Nanobody recognition of a bacterial superoxide dismutase

Target, Cu-Zn superoxide dismutase from Photobacterium leiognathi: QDLTVKMTDLQTGKPVGTIELSQNKYGVVFTPELADLTPGMHGFHIHQNGSCASSEKDGKVVLGGAAGGHYDPEHTNKHGFPWTDDNHKGDLPALFVSANGLATNPVLAPRLTLKELKGHAIMIHAGGDNHSDMPKALGGGGARVACGVIQ

Starting nanobody, numbered sequentially like the target: QVQLQESGGGLVQPGSSLRLSCAASGFTFDDYAMHWVRQAPGKGPEWVSIILGFVDTPNYATSVKGRFSISRDNPSKTLYLQMNSLRPEDSAVYYCARLRDRDYDPEEYGFDDFYRGQGTQVTVSS

In silico complex, binder last:
Amino acid sequence: QDLTVKMTDLQTGKPVGTIELSQNKYGVVFTPELADLTPGMHGFHIHQNGSCASSEKDGKVVLGGAAGGHYDPEHTNKHGFPWTDDNHKGDLPALFVSANGLATNPVLAPRLTLKELKGHAIMIHAGGDNHSDMPKALGGGGARVACGVIQ
Amino acid sequence: QVQLQESGGGLVQPGSSLRLSCAASGFTFDDYAMHWVRQAPGKGPEWVSIILGFVDTPNYATSVKGRFSISRDNPSKTLYLQMNSLRPEDSAVYYCARLRDRDYDPEEYGFDDFYRGQGTQVTVSS
């Protein structure tokens, strides 16, 4: 059964659209219908907890921080490619946003099943993703800008 | 040019209330989460509260939760902080703040990553 995730902007709380999740023999396909995002490539990840609320860490607020870190059921503690095994399972292909602020291009995550994703969150980051912890941790995506809970 | 102007601070006794205001200009106010940050003498800055641009989902530091209430009025581009049951440890300069960039480093960001006003002094003393 396909899932539809409602995505919200983490600064405003306004909807930015949806992402449809579907399973095929190659993995999970994420099909965005998103608007009002900054153009370019964005880090795109499954996060551990099914919450998009802000959190407090070390006396600082983190937007979307209640989602926790990248989904990592194998406790690899590494960021990498969607198709490699010694890194977070939540490491997805980066999300492309067109010059008009739209994201409509699907991506495939080959290591995931649709069933395992319920109860987690989808996160879009401000920066891109080089699929490495170098030079910056977690692919360099940085700030969390949009989030949705997979129900 | 982003401008933030805080007001409403003062000298009060413990248990008192104060209401801080912040006038914002030079940006699309509704598009940004707004923050209150405070800094006591000799201490680093401390995040106090956040409120999102349209959805009223505020959050608070544990030290002020239940006593402080953040609000905003988007038509007037004004941010508020209602501070109740004030304690001496709440004494600080309070800053209205907005992150400079949506692309900040959440592991490394600090007070310099905010636009902020001049601050308003709150002193809680018997």

All structures and binding outcomes here are computed predictions, not experimental measurements.

(1) The first mutant combines A33P and I50L. Binder Ala33, in CDR1, hydrogen-bonds through its backbone to target Gln11, while framework Ile50 rests against target Val61 and Leu63. The mutant is predicted to fall far short of the starting design, which remains the current lead. No reliable bound structure emerges. Proline lacks a backbone amide hydrogen and might disrupt the pairing with Gln11, but either replacement could be responsible.

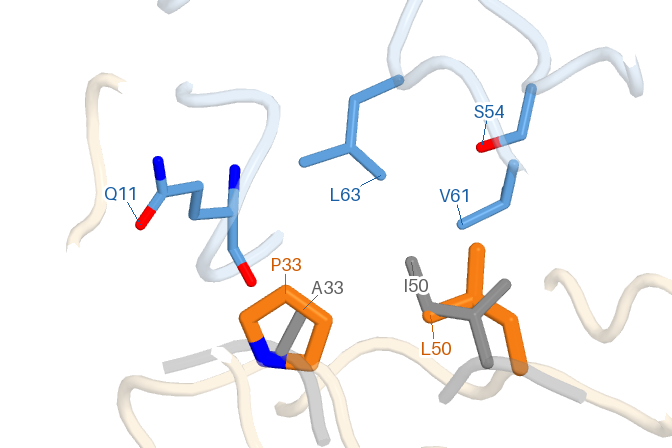
A33P and I50L near target Gln11, Ser54, Val61 and Leu63, with old side chains gray, new ones orange and target residues blue. Only one of the repeated predictions is pictured each time, with dashes for its possible hydrogen bonds; the text counts only contacts that most of the models share.

(2) G53Y and P106F replace a CDR2 glycine that pairs with the backbone of target Gln11 and a CDR3 proline lying against target Gly142 and Ala143. Together they neither help nor hurt predicted binding and are not kept. The binder shifts, Tyr53 meets target Lys14, and Phe106 only grazes Ala143. New contacts around Lys14 may offset those lost at Gln11.

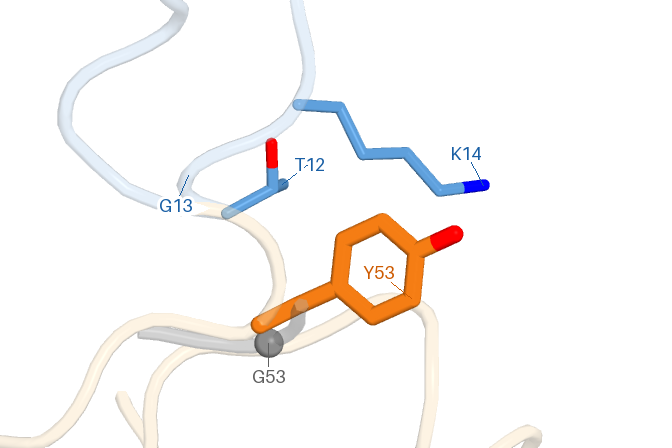
G53Y beside target Thr12, Gly13 and Lys14, with the old binder overlaid on the new pose.

(3) G53H alone replaces the same glycine, the backbone partner of target Gln11. This mutant is modelled as about equal to the current lead, which stays. In a shifted pose, His53 hydrogen-bonds to the backbone of target Thr12 and contacts Gly13 and Lys14, while binder Ala33 exchanges Gln11 for Thr12. This target loop apparently accepts more than one pairing arrangement.

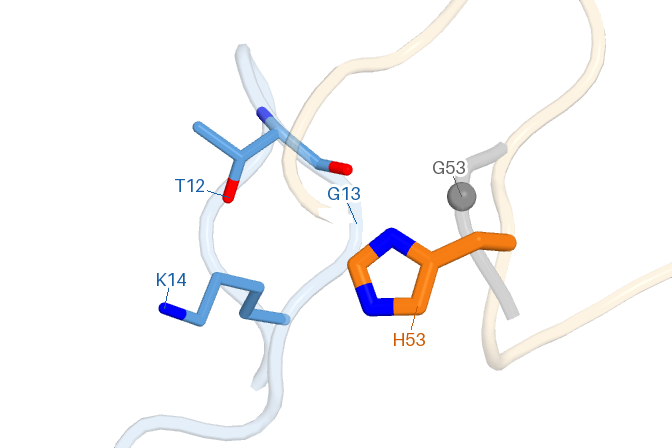
G53H beside target Thr12, Gly13 and Lys14, with the old binder overlaid on the new pose.

(4) A33L and F54Q alter binder Ala33, paired with target Gln11, and CDR2 Phe54, which bonds to the backbone of target Thr12 and leans on Thr12 and Lys14. Predicted affinity drops sharply, and both are discarded. The model gives no dependable pose. Leucine may be too bulky where two backbones approach closely, although the loss of the aromatic ring could also matter.

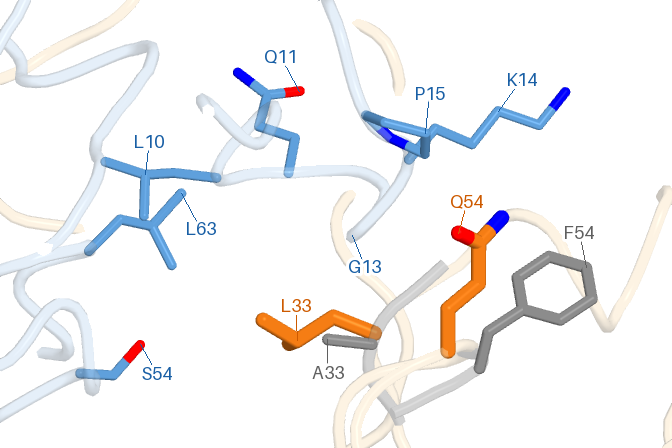
A33L and F54Q near target Gln11, Gly13 and Lys14, with the old binder overlaid on the new pose.

(5) D30L and R102N remove two binder charges. Asp30 in CDR1 only brushes target Thr12, whereas Arg102 in CDR3 forms a salt bridge with target Asp9 and contacts Gln11. The mutant's predicted standing is far below the current lead, and it is dropped. Its placement is uncertain, so loss of the salt bridge is only a plausible cause, inseparable from the effect of Leu30.

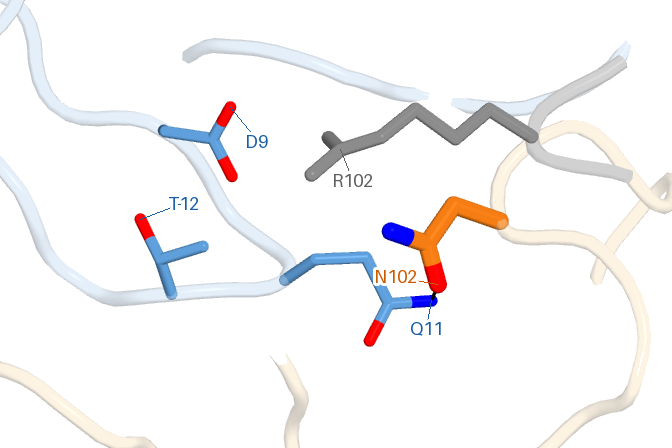
R102N near target Asp9, Gln11 and Thr12.

(6) V55S replaces a CDR2 valine that pairs with the backbone of target Thr12 and touches Gly13. Under this replacement, predicted binding is slightly better, and the mutant becomes the current lead. Ser55 scarcely reaches Thr12, binder Leu52 gains contact with target Leu10, and binder Trp47 loses its backbone bond to target Gly59. A small polar residue may let CDR2 settle differently, but the contacts give no clear explanation.

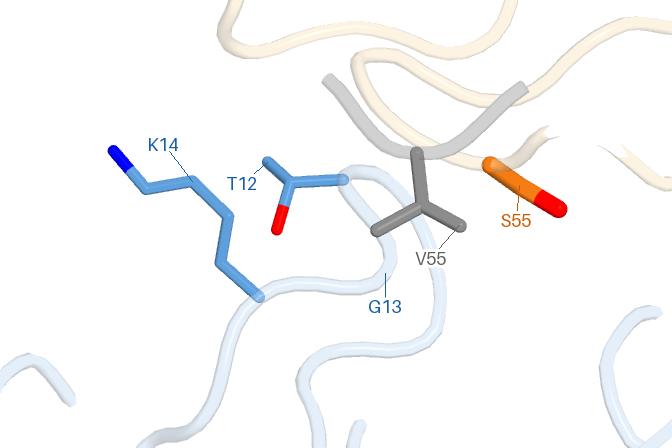
V55S beside target Thr12, Gly13 and Lys14.

(7) R100P replaces a CDR3 arginine that has no lasting contact with the target. The binder bearing it is predicted to underperform the current lead and is set aside. Pro100 makes no stable contact either. Some contacts form elsewhere, but hydrogen bonds from binder Ala33 to target Gln11 and from binder Asn59 to target Ser54 disappear. Proline probably acts indirectly, by constraining the loop.

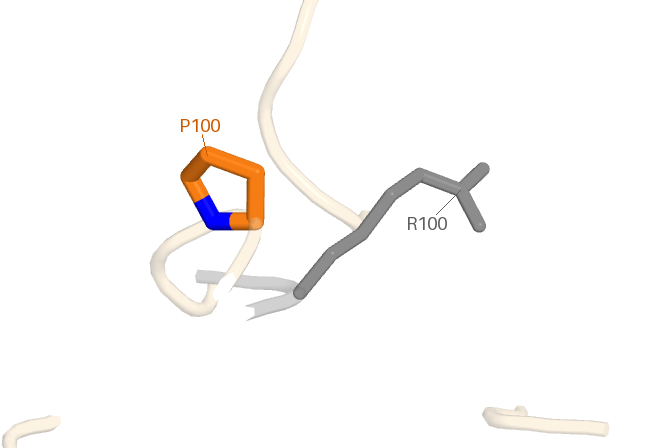
R100P, with no target residue close enough to show.

(8) Y104E replaces a CDR3 tyrosine that lies against target Ala143 and pairs with its backbone. The replacement greatly helps predicted binding, and this mutant becomes the current lead. Glu104 itself holds no consistent contact. The binder repositions, its Asp31 forming a salt bridge with target Lys14 and its Trp47 regaining the bond to target Gly59, while some other contacts lapse. Releasing Ala143 may permit a better overall fit.

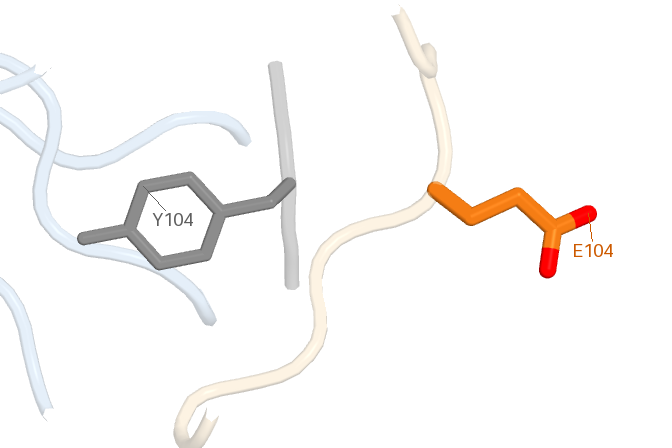
Y104E, with the old binder overlaid on the new pose and no target residue near enough to show.

(9) G53T and E108N change binder Gly53, now just grazing target Thr12, and CDR3 Glu108, which lies against target Lys57, Lys60 and Val62 and forms a salt bridge with Lys57. The mutant is modelled as a far weaker binder and is rejected. Thr53 has no persistent contact, and Asn108 retains only Lys60. Losing an acid beside two lysines may be costly, though the branched threonine could also strain CDR2.

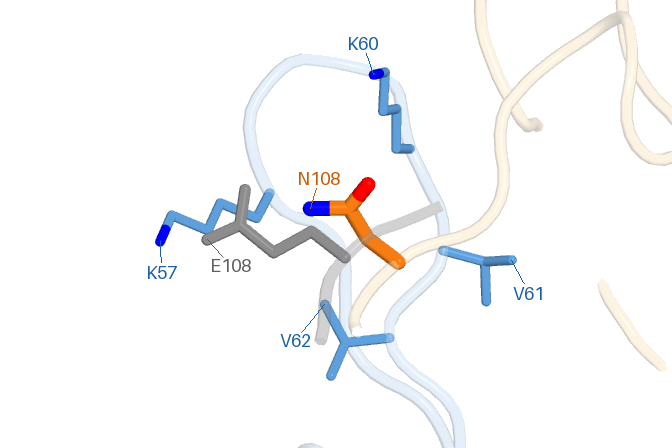
E108N beside target Lys57, Lys60, Val61 and Val62.

(10) D105W and E108Y replace two CDR3 acids: Asp105, which skims target Ala143, and Glu108, the partner of target Lys57. They greatly lower predicted affinity, so the current lead stands. Yet Trp105 reaches target Gln11, Thr38, Ala126 and Val145, and Tyr108 hydrogen-bonds to Lys57. Meanwhile target Lys14 loses its salt bridge with binder Asp31 and its contact with binder Phe54. The added aromatic packing apparently cannot repay the lost charge or the disturbance elsewhere.

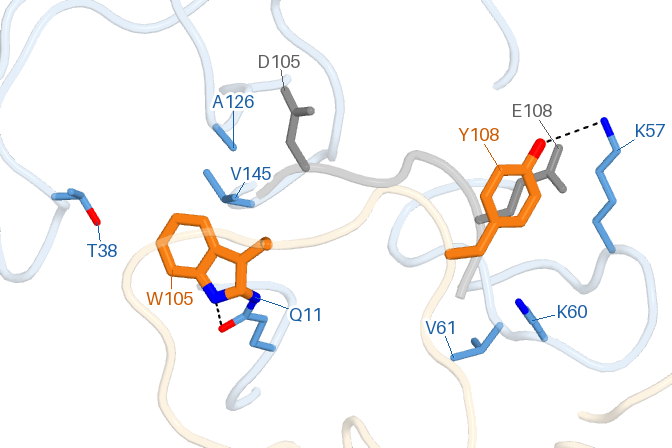
D105W and E108Y among target Gln11, Thr38, Lys57, Lys60, Ala126 and Val145.

(11) A33G and D103S shorten binder Ala33, now in only marginal contact with target Gln11 and Thr12, and CDR3 Asp103, which has no regular partner. The mutant is predicted to stand slightly above the current lead and takes its place. Gly33 pairs with the backbone of Gln11, and binder Phe54 with that of Thr12, although binder Asp31 loses its salt bridge. Ser103 stays unengaged. Glycine may allow a closer backbone approach, but neither replacement is tested alone.

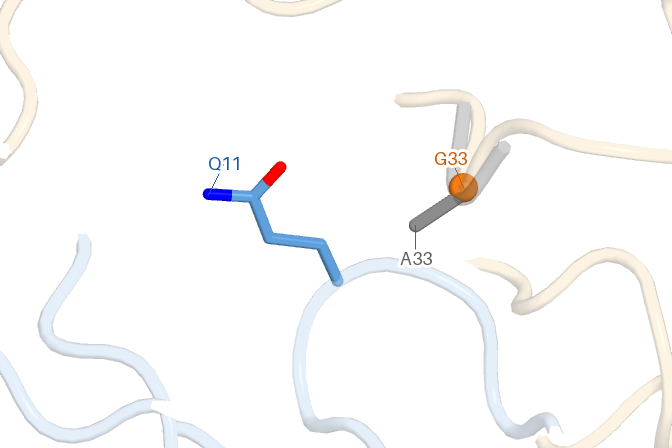
A33G beside target Gln11.

(12) D31G and R102Y replace CDR1 Asp31, which now just brushes target Thr12, and binder Arg102, which no longer holds a target contact. Predicted binding is essentially unaffected, and neither is adopted. Gly31 still brushes Thr12, and Tyr102 finds no partner. Binder Glu108 loses its salt bridge to target Lys57, perhaps offset by gains such as binder Leu99 meeting target Leu63. That bridge therefore seems dispensable here.

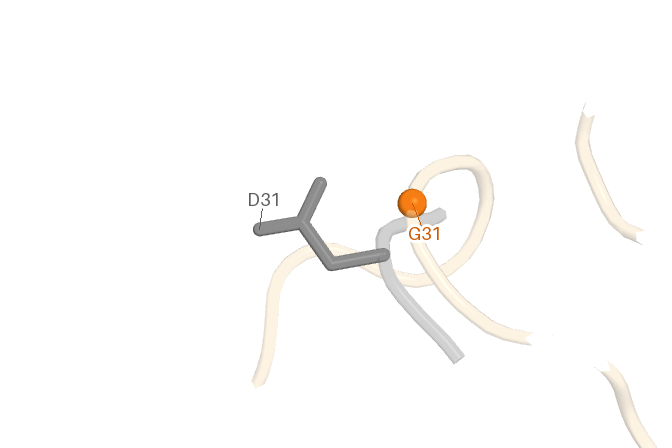
D31G, with no target residue close enough to show.

(13) D31K and F54R put positive charges in place of binder Asp31, lightly touching target Thr12, and binder Phe54, which pairs with Thr12 and covers target Gly13 and Lys14. The mutant is predicted to underperform the current lead by a wide margin and is discarded. Arg54 preserves the phenylalanine's contacts, but Lys31 sits near target Lys14. Charge repulsion is a likely cause, and both replacements may contribute.

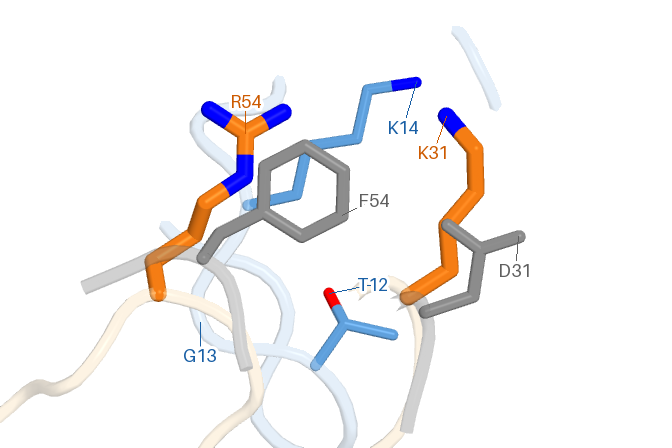
D31K and F54R beside target Thr12, Gly13 and Lys14.

(14) R102Y alone replaces the binder's unengaged Arg102. It neither helps nor hurts modelled binding, and the current lead is retained. Tyr102 also makes no lasting contact, while binder Glu108 adds one with target Val62. In this pose, position 102 seems to need no positive charge.

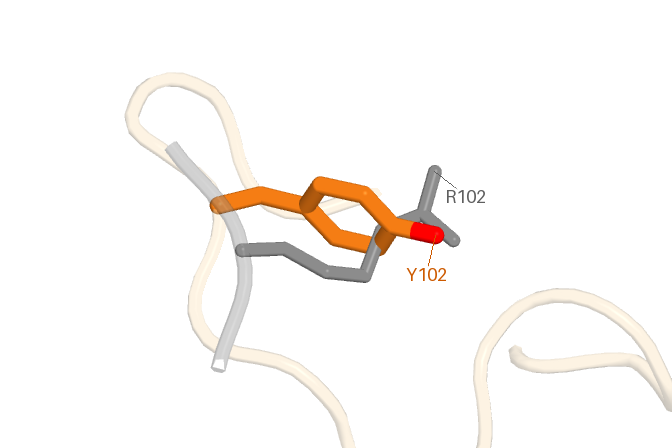
R102Y, with no target residue close enough to show.

(15) D31K alone reverses the charge of binder Asp31, at the fringe of target Thr12. The mutant is a weaker predicted binder than the current lead and is not kept. Lys31 only grazes Thr12, and binder Glu107, Glu108 and Tyr109 lose contacts with target Gly142, Lys57 and Val61, respectively, despite new hydrogen bonds elsewhere. Since glycine is tolerated here in mutant 12, adding lysine probably matters more than removing the acid. The larger loss in mutant 13 suggests a further penalty from F54R.

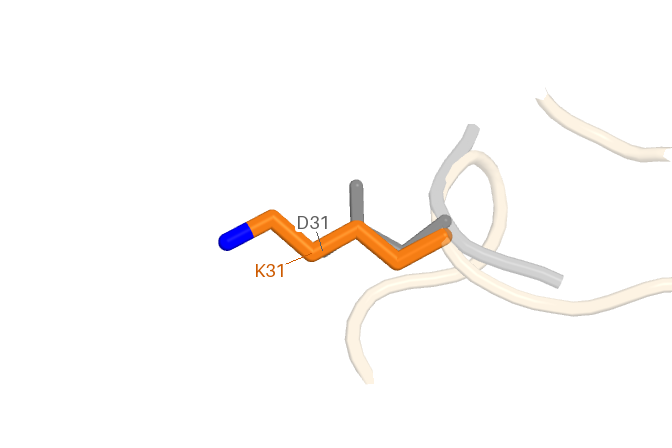
D31K, with no target residue close enough to show.

(16) F54L replaces the binder phenylalanine that covers target Gly13 and Lys14 and pairs with the backbone of Thr12. Predicted affinity stays near baseline, and the current lead is unchanged. Leu54 keeps the packing but loses the backbone bond, while binder Asp31 regains its salt bridge with Lys14. A nonpolar side chain appears to suffice without an aromatic ring.

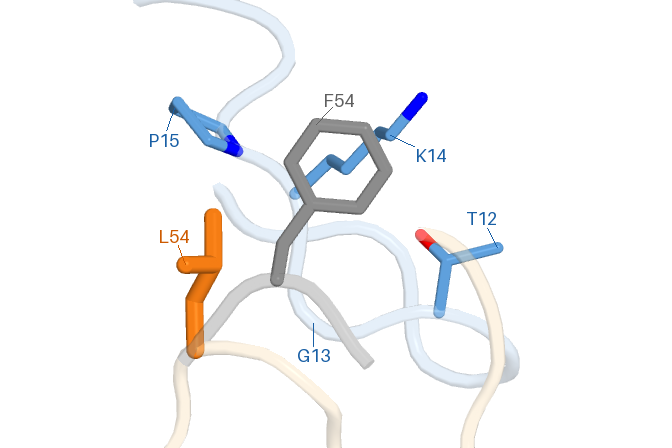
F54L beside target Thr12, Gly13, Lys14 and Pro15.

The best design overall is mutant 11, carrying A33G, V55S, D103S and Y104E. It is predicted to bind far better than the starting nanobody, through a confidently modelled interface.

Final sequence: QVQLQESGGGLVQPGSSLRLSCAASGFTFDDYGMHWVRQAPGKGPEWVSIILGFSDTPNYATSVKGRFSISRDNPSKTLYLQMNSLRPEDSAVYYCARLRDRSEDPEEYGFDDFYRGQGTQVTVSS

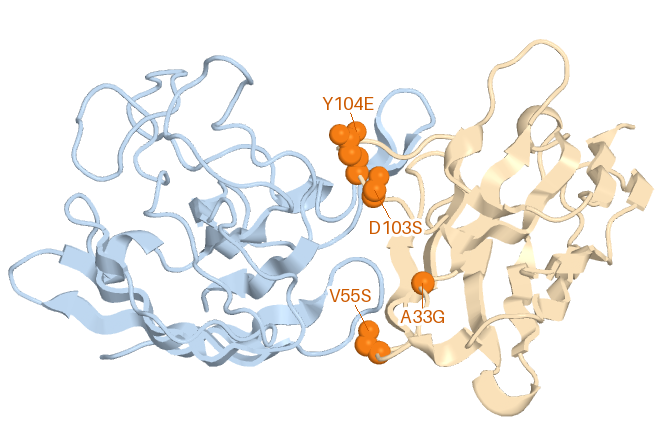
The final complex, with the target pale blue, the binder pale orange and side chains that differ from the start as orange spheres.

The predictions favor a binder that holds two main patches. The target loop from Gln11 to Lys14 is recognized largely through backbone hydrogen bonds, made by binder Gly33, Gly53 and Phe54, with packing from Leu52, Phe54 and Leu99. A small residue appears to suit position 33, and phenylalanine or leucine position 54. Serine is slightly preferred to valine at 55, while 53 accepts histidine or tyrosine in the starting design.

At the second patch, binder Trp47 and Tyr109 lay aromatic side chains against target Val61 and form backbone bonds, binder Asn59 bonds to target Ser54, and binder Glu108 offers an acid to target Lys57 and Lys60. The largest predicted gain comes from glutamate in place of tyrosine at 104, although it makes no steady contact itself.

The predictions disfavor lysine at 31 and proline at 100. On the less certain evidence of paired replacements, they also disfavor proline or leucine at 33, arginine at 54, and removal of the acids at 105 and 108, even in exchange for more extensive packing.